# Side-chain swaps in a minibinder against an acetyltransferase

Target acetyltransferase: MTMDQQPSITASLQVGEKDSPLERRLDRELTAFNADATGAGEPAPLSVRVTDSAGDLVGGLTAWVWGSCCAVDMLWVREDQRHAGWGGKLLRAAEEESARRGCTEMIVSSFTFQAPDFYRGHGYRETGRTEGIPGGHQDVHFHKVLEPTAR

Starting minibinder: MSYEEARREARDYLRRSRETIRRRLEEGIINEEHAYLLLSSAMRKYRRFMREIEENREYYDEDYFQ

Computed backbone of the complex, before any changes:
């Protein structure tokens, strides 16, 4: 393989009206640039579901994975099952799946009238709060570094 | 609480969330990935607040002001 010199280009500028090939080319190039600049595209969904033997929902968790982080969106357990440890099981399952996908961190925000101590009990640390929620409440931001899954 | 007050509080939540996230990002406490996901969460919570307010609009009756 020979190494080529980088020549100056000779360029032409043309002014015209509608140019559909140009529009298609620019759209393709900008789409590729935007995808490259973000690195990850859109957040990918993650869900965990628990059903009983009849197929009824016992509890669930939804989350979003973007880059190296997973953000828990919703976590719910049916009232008659709220003392059976399902919240922790759902959260651990989400953490394990996140790690399998290459995530190194989990984040979540939880209002103070919800059970933010639940996340502290699972190794999450507070990173900040949004003040001014009605009733003197706050939205607490939590973060956890996931342990590697190399076992 | 009136309908307009409830909507204002929801907008204030989003505004304060953006300010908090921006500040934490500038301070280096969170990175850009954290900030994006936290803001996305705040947007989803805001949309849920607004949806709930609209679904319960009759509770925000202002007929007192006659």

All structures and outcomes below were predicted rather than measured, and real binding may differ.

## T20E and L38R

The candidate with binder swaps T20E and L38R ranked lower than the starting design, which remained the parent sequence. T20 had only grazed the target, whereas L38 had packed against target I107 and H141. No reliable pose emerged, but placing a charge at that hydrophobic contact may have been costly.

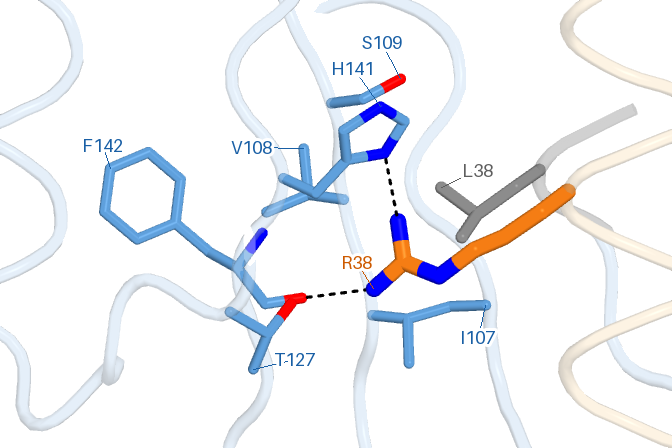
Binder swap L38R near target I107 and H141, with the old side chain gray, the new one orange and target residues blue. Throughout, dashed lines are the polar contacts of just the one model drawn; the description keeps to bonds found in a majority of the models.

## S17F and E33M

Combining S17F with E33M underperformed badly in silico. S17 had skimmed target T130, while E33 had rested on target W66 and G67 and hydrogen-bonded to S68. The new pose was uncertain, leaving both crowding by phenylalanine and loss of glutamate's polar group as possible causes.

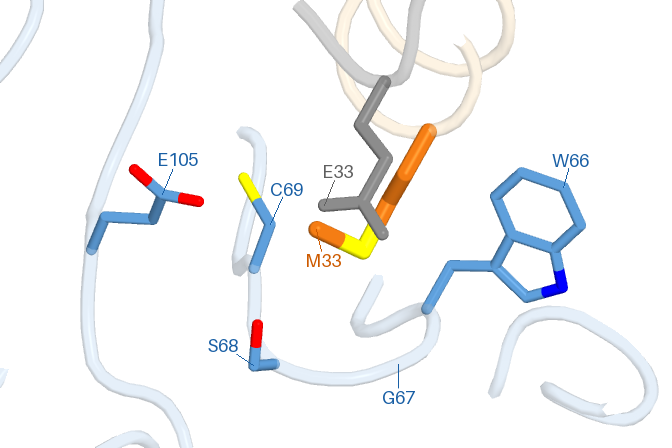
Binder swap E33M beside target W66, G67 and S68.

## R44A

R44A came out behind in the prediction. Binder R44, on helix 2, had formed a salt bridge with target D73. Although the candidate could not be placed with confidence, alanine has neither the reach nor the charge for that pairing, which probably explained the drop.

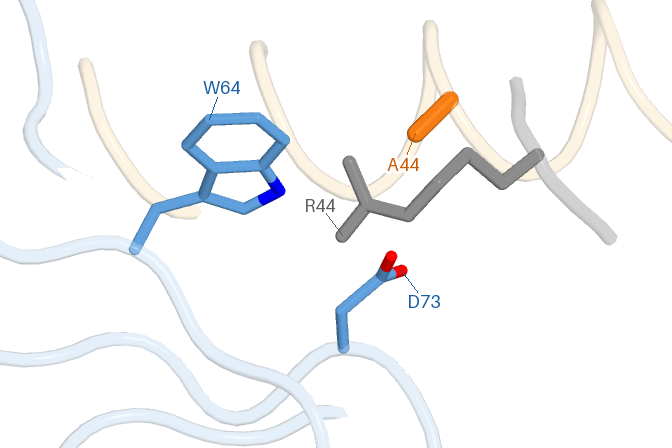
Binder swap R44A with target W64 and D73.

## H34N and K45R

Together, H34N and K45R ranked lower. H34 had hydrogen-bonded to target E105, and K45 had linked target S109, F111 and D139 through hydrogen bonding, packing and a salt bridge, respectively. No dependable pose was obtained, suggesting that at least one position needed a particular shape as well as polarity or charge.

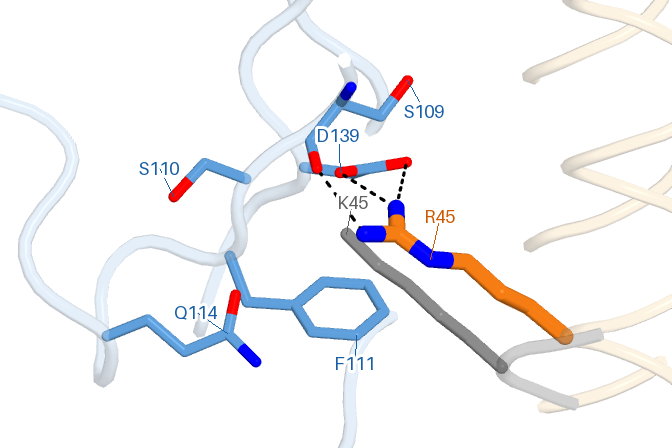
Binder swap K45R among target S109, F111 and D139.

## H34I and R44H

The H34I and R44H candidate fell far behind in the prediction, and its placement was unresolved. Isoleucine cannot reproduce a side-chain hydrogen bond to target E105, and the shorter, mostly neutral histidine is a poor salt-bridge partner for target D73. Either loss could have contributed.

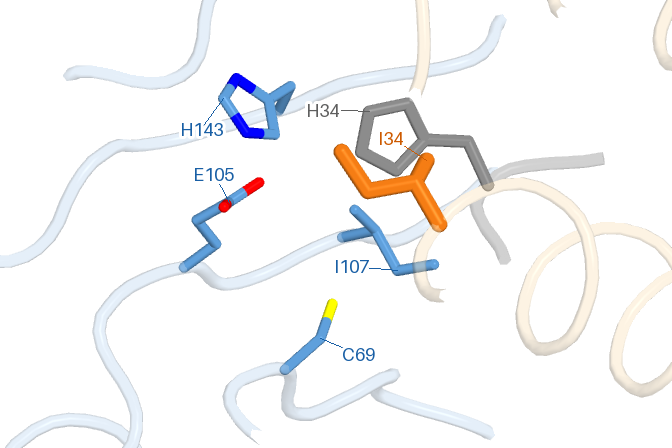
Binder swap H34I near target C69, E105, I107 and H143.

## T20W and R44K

With T20W and R44K, the binder ranked far lower and had no trustworthy pose. Tryptophan may have been too large for the space beside target R129, T130 and H141. Lysine kept the charge at binder position 44 but may have reached target D73 less well.

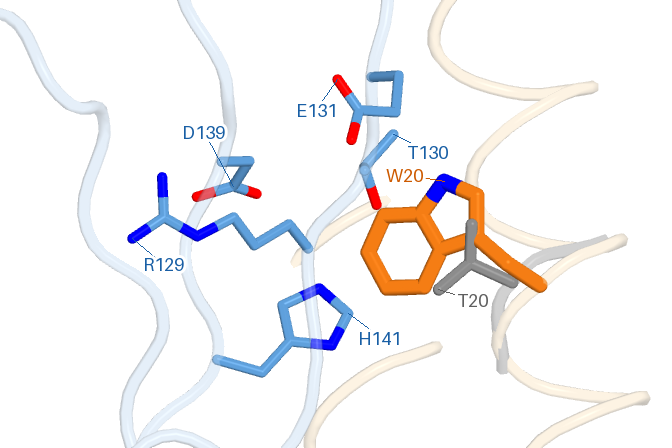
Binder swap T20W, overlaid on the parent sequence's pose, near target R129, T130 and H141.

## R48T and F49V

R48T plus F49V underperformed by a wide margin in silico. R48 had paired with target D73 and lain against M74, while F49 had contacted target F111. The resulting arrangement was unclear, but short, β-branched residues could have both lost these contacts and destabilized helix 2.

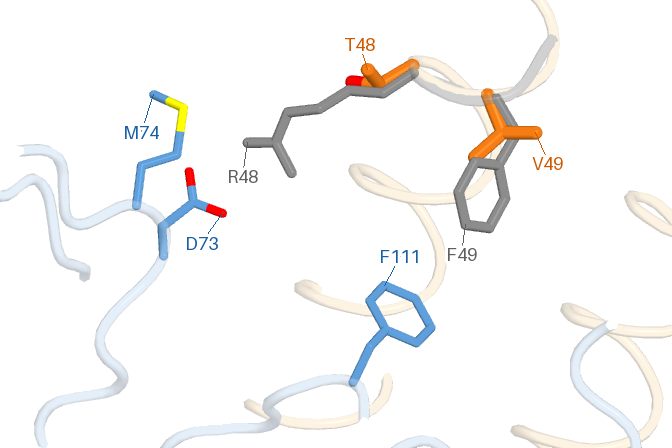
Binder swaps R48T and F49V, overlaid on the parent sequence's pose, with target D73, M74 and F111.

## S17T

S17T ranked about level with the parent sequence, still the starting design, and was not kept. Threonine turned a marginal contact with target T130 into a hydrogen bond, but binder Y13 lost its packing against that same residue. The changes may have offset each other.

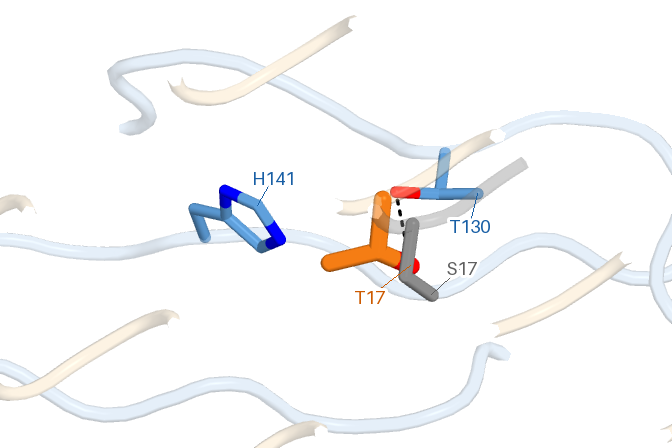
Binder swap S17T beside target T130 and H141.

## L38F and S40R

The candidate carrying L38F and S40R came out ahead in the prediction and became the parent sequence. F38 preserved leucine's contacts with target I107 and H141 and also reached S109. R40 lay against target P43, where serine had made no consistent contact.

Nearby, binder H34 gained packing with target C69 and I107, although binder E33 approached the like-charged target E105 and binder R16 lost packing with target G132. Fuller coverage of the surface plausibly outweighed these costs, but neither swap was tested alone.

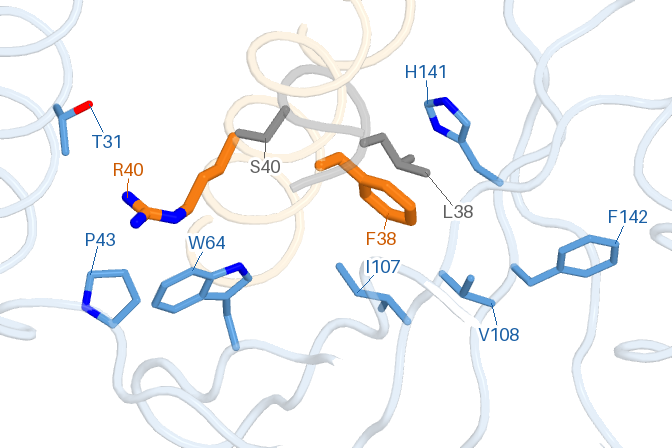
Binder swaps L38F and S40R with target P43, W64, I107 and H141.

## R24E

R24E far outperformed the parent sequence in silico and replaced it. Arginine at this helix 1 position had only hydrogen-bonded to the backbone of target T127. Glutamate packed against and hydrogen-bonded to target T127, G128 and H141. Binder T20 also engaged target R129, and binder I30 met target T127, while binder E9 lost touch with target P134. A shorter side chain that accepts hydrogen bonds apparently fitted these target strands better.

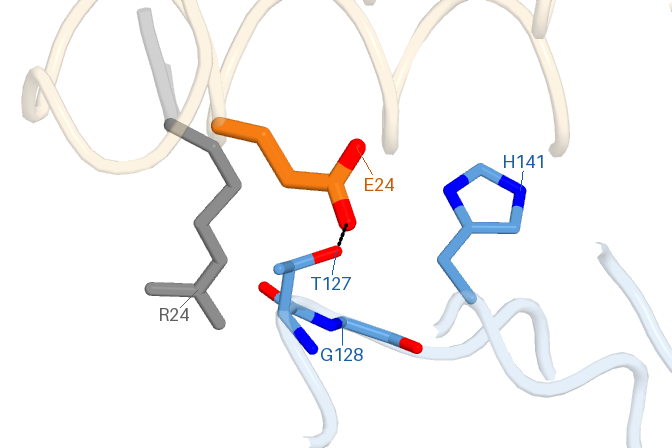
Binder swap R24E with target T127, G128 and H141.

## E24R and R40K

Pairing E24R with R40K ranked far lower. The restored arginine lost contact with target H141, and binder T20 and I30 released target R129 and T127. K40 still touched target P43 and added W64. Given the effect of R24E alone, its reversal was the likelier cause.

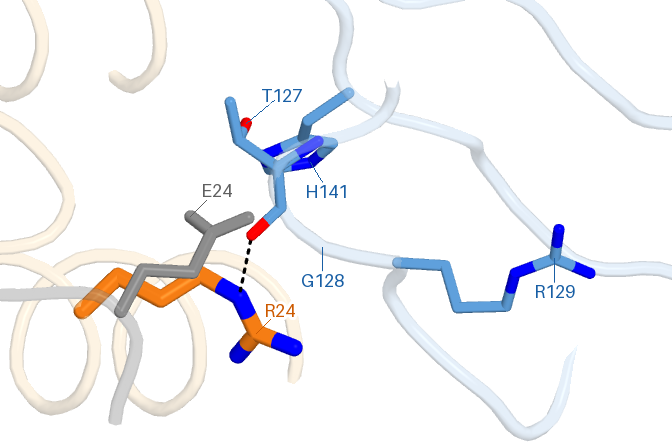
Binder swap E24R near target T127, G128, R129 and H141.

## N31K and Y36R

N31K with Y36R left the ranking essentially unchanged, and neither was carried forward. K31, in the binder's loop, formed a salt bridge with target E105, and R36 leaned on target W66 as tyrosine had. Binder E33 lost its packing with target G67. The added charge pair thus brought no evident net benefit in this combination.

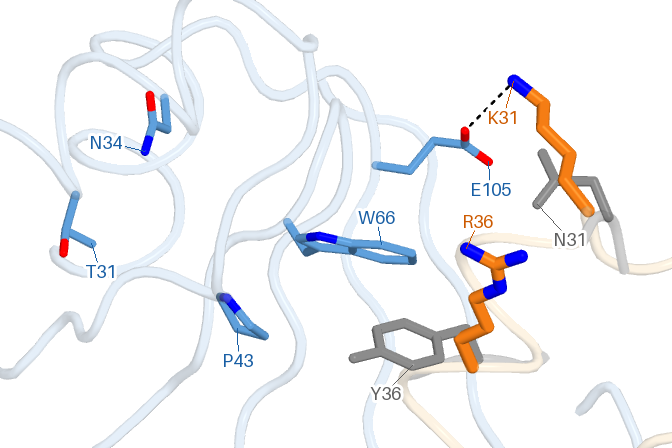
Binder swaps Y36R and N31K with target P43, W66 and E105.

## K45V

K45V underperformed in silico. Valine retained the contact with target F111 but gave up the hydrogen bonds to target S109 and the salt bridge with D139. Hydrophobic packing alone therefore seemed an inadequate substitute for lysine's charged tip.

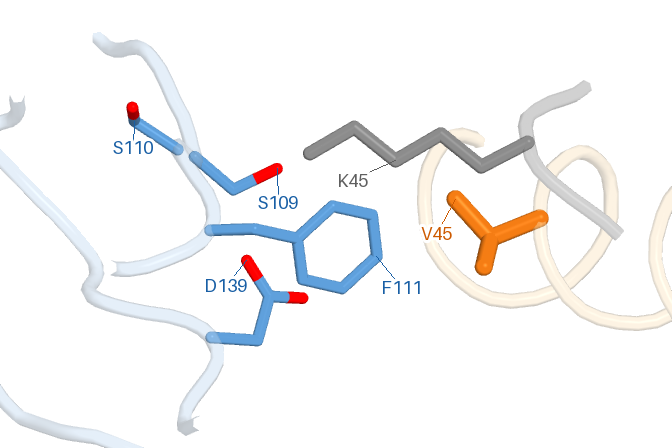
Binder swap K45V beside target S109, F111 and D139.

## Y13E and I21H

The prediction put the Y13E and I21H candidate far behind, without a credible pose. Y13 had packed against target F111, I133 and D139 and hydrogen-bonded to D139, while I21 had rested on target H141. Replacing the ring with a negative charge beside that aspartate was plausibly unfavorable, though I21H may also have mattered.

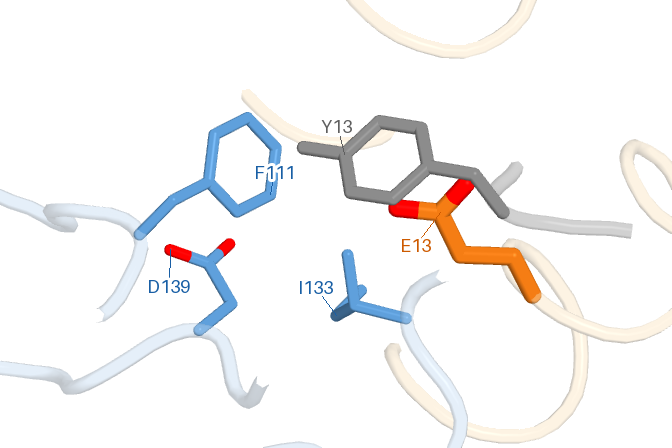
Binder swap Y13E near target F111, I133 and D139.

## R16L and T20A

R16L and T20A together ranked higher, giving a new parent sequence. L16 packed against target G132 in place of arginine's hydrogen bond to its backbone. A20 gave up threonine's hydrogen bonds to target R129 and T130 and only brushed the surface.

Elsewhere, binder S17 gained a hydrogen bond and packing with target T130, and binder E9 regained target P134. Binder E24 lost its hydrogen bond to target G128, and binder H34 its contact with target I107. These exchanges did not clearly explain the gain, though helix-favoring leucine and alanine may have helped helix 1 settle.

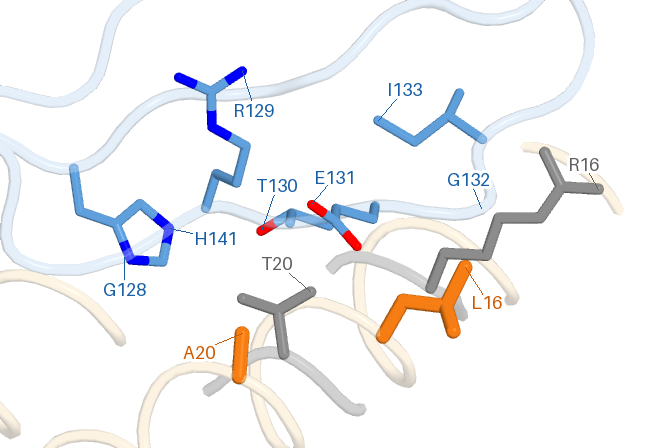
Binder swaps T20A and R16L along target R129, T130 and G132.

## Y13W and R40K

Y13W combined with R40K came out far behind in the prediction. Tryptophan kept tyrosine's packing partners but lost the hydrogen bond to target D139, while K40 matched arginine's contacts with target P43 and W64. Binder L16 and E33 lost packing with target G132 and C69, respectively, and binder S17 lost its hydrogen bond to target T130. The larger ring may have disturbed helix 1, although R40K, never tested alone, could have shared responsibility.

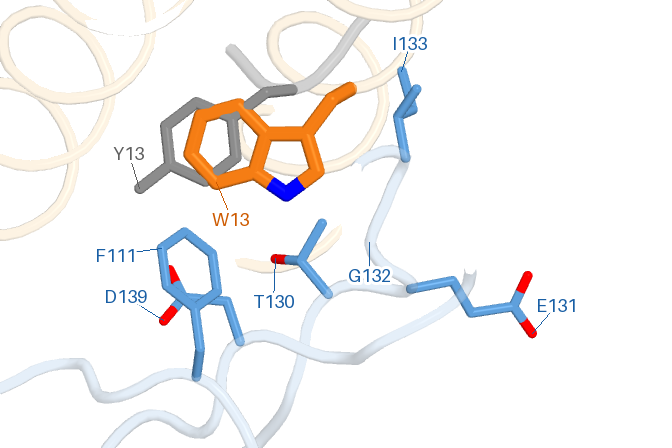
Binder swap Y13W among target F111, T130, I133 and D139.

## The design with R16L, T20A, R24E, L38F and S40R

The best design overall carried these five swaps, ranked far higher than the starting design and had a confidently predicted interface.

Final sequence: MSYEEARREARDYLRLSREAIRRELEEGIINEEHAYLFLRSAMRKYRRFMREIEENREYYDEDYFQ

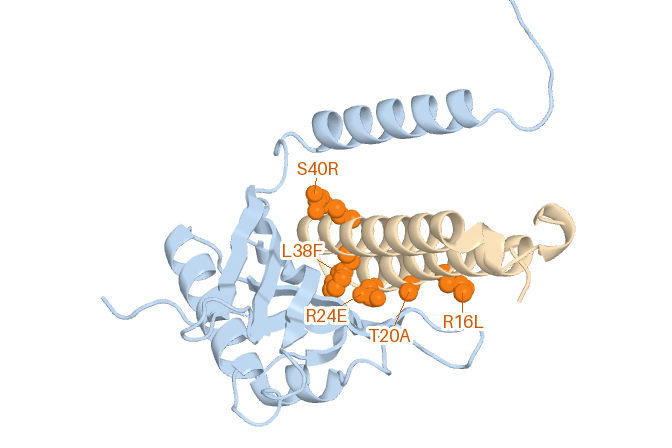
The whole final complex, with the target pale blue, the binder pale orange and side chains that differ from the start as orange spheres.

On binder helix 1, the predictions favored glutamate at position 24, facing target T127 and H141, which was the clearest gain from a single swap. Tyrosine at 13 supplied both packing and a hydrogen bond to target D139. Leucine at 16 and a small alanine at 20 were favored as a pair.

On helix 2, the preferred design placed hydrophobic L37 and F38 over target I107, R40 against target P43 and W64, and aromatic F49 against target F111. Polar E33 and H34 hydrogen-bonded to target S68 and E105. Long, positively charged side chains met the target's acids: binder R44 and R48 at D73, K45 at D139 and R47 at D27. Of these, only R44 and K45 were supported by single swaps.

The predictions argued against arginine at binder position 24 and against short nonpolar residues at 44 or 45. Less certainly, because the swaps came in pairs, they disfavored tryptophan or glutamate at 13 or 20, a positive charge at 38, lysine at 40, and shortening the side chains at 48 and 49.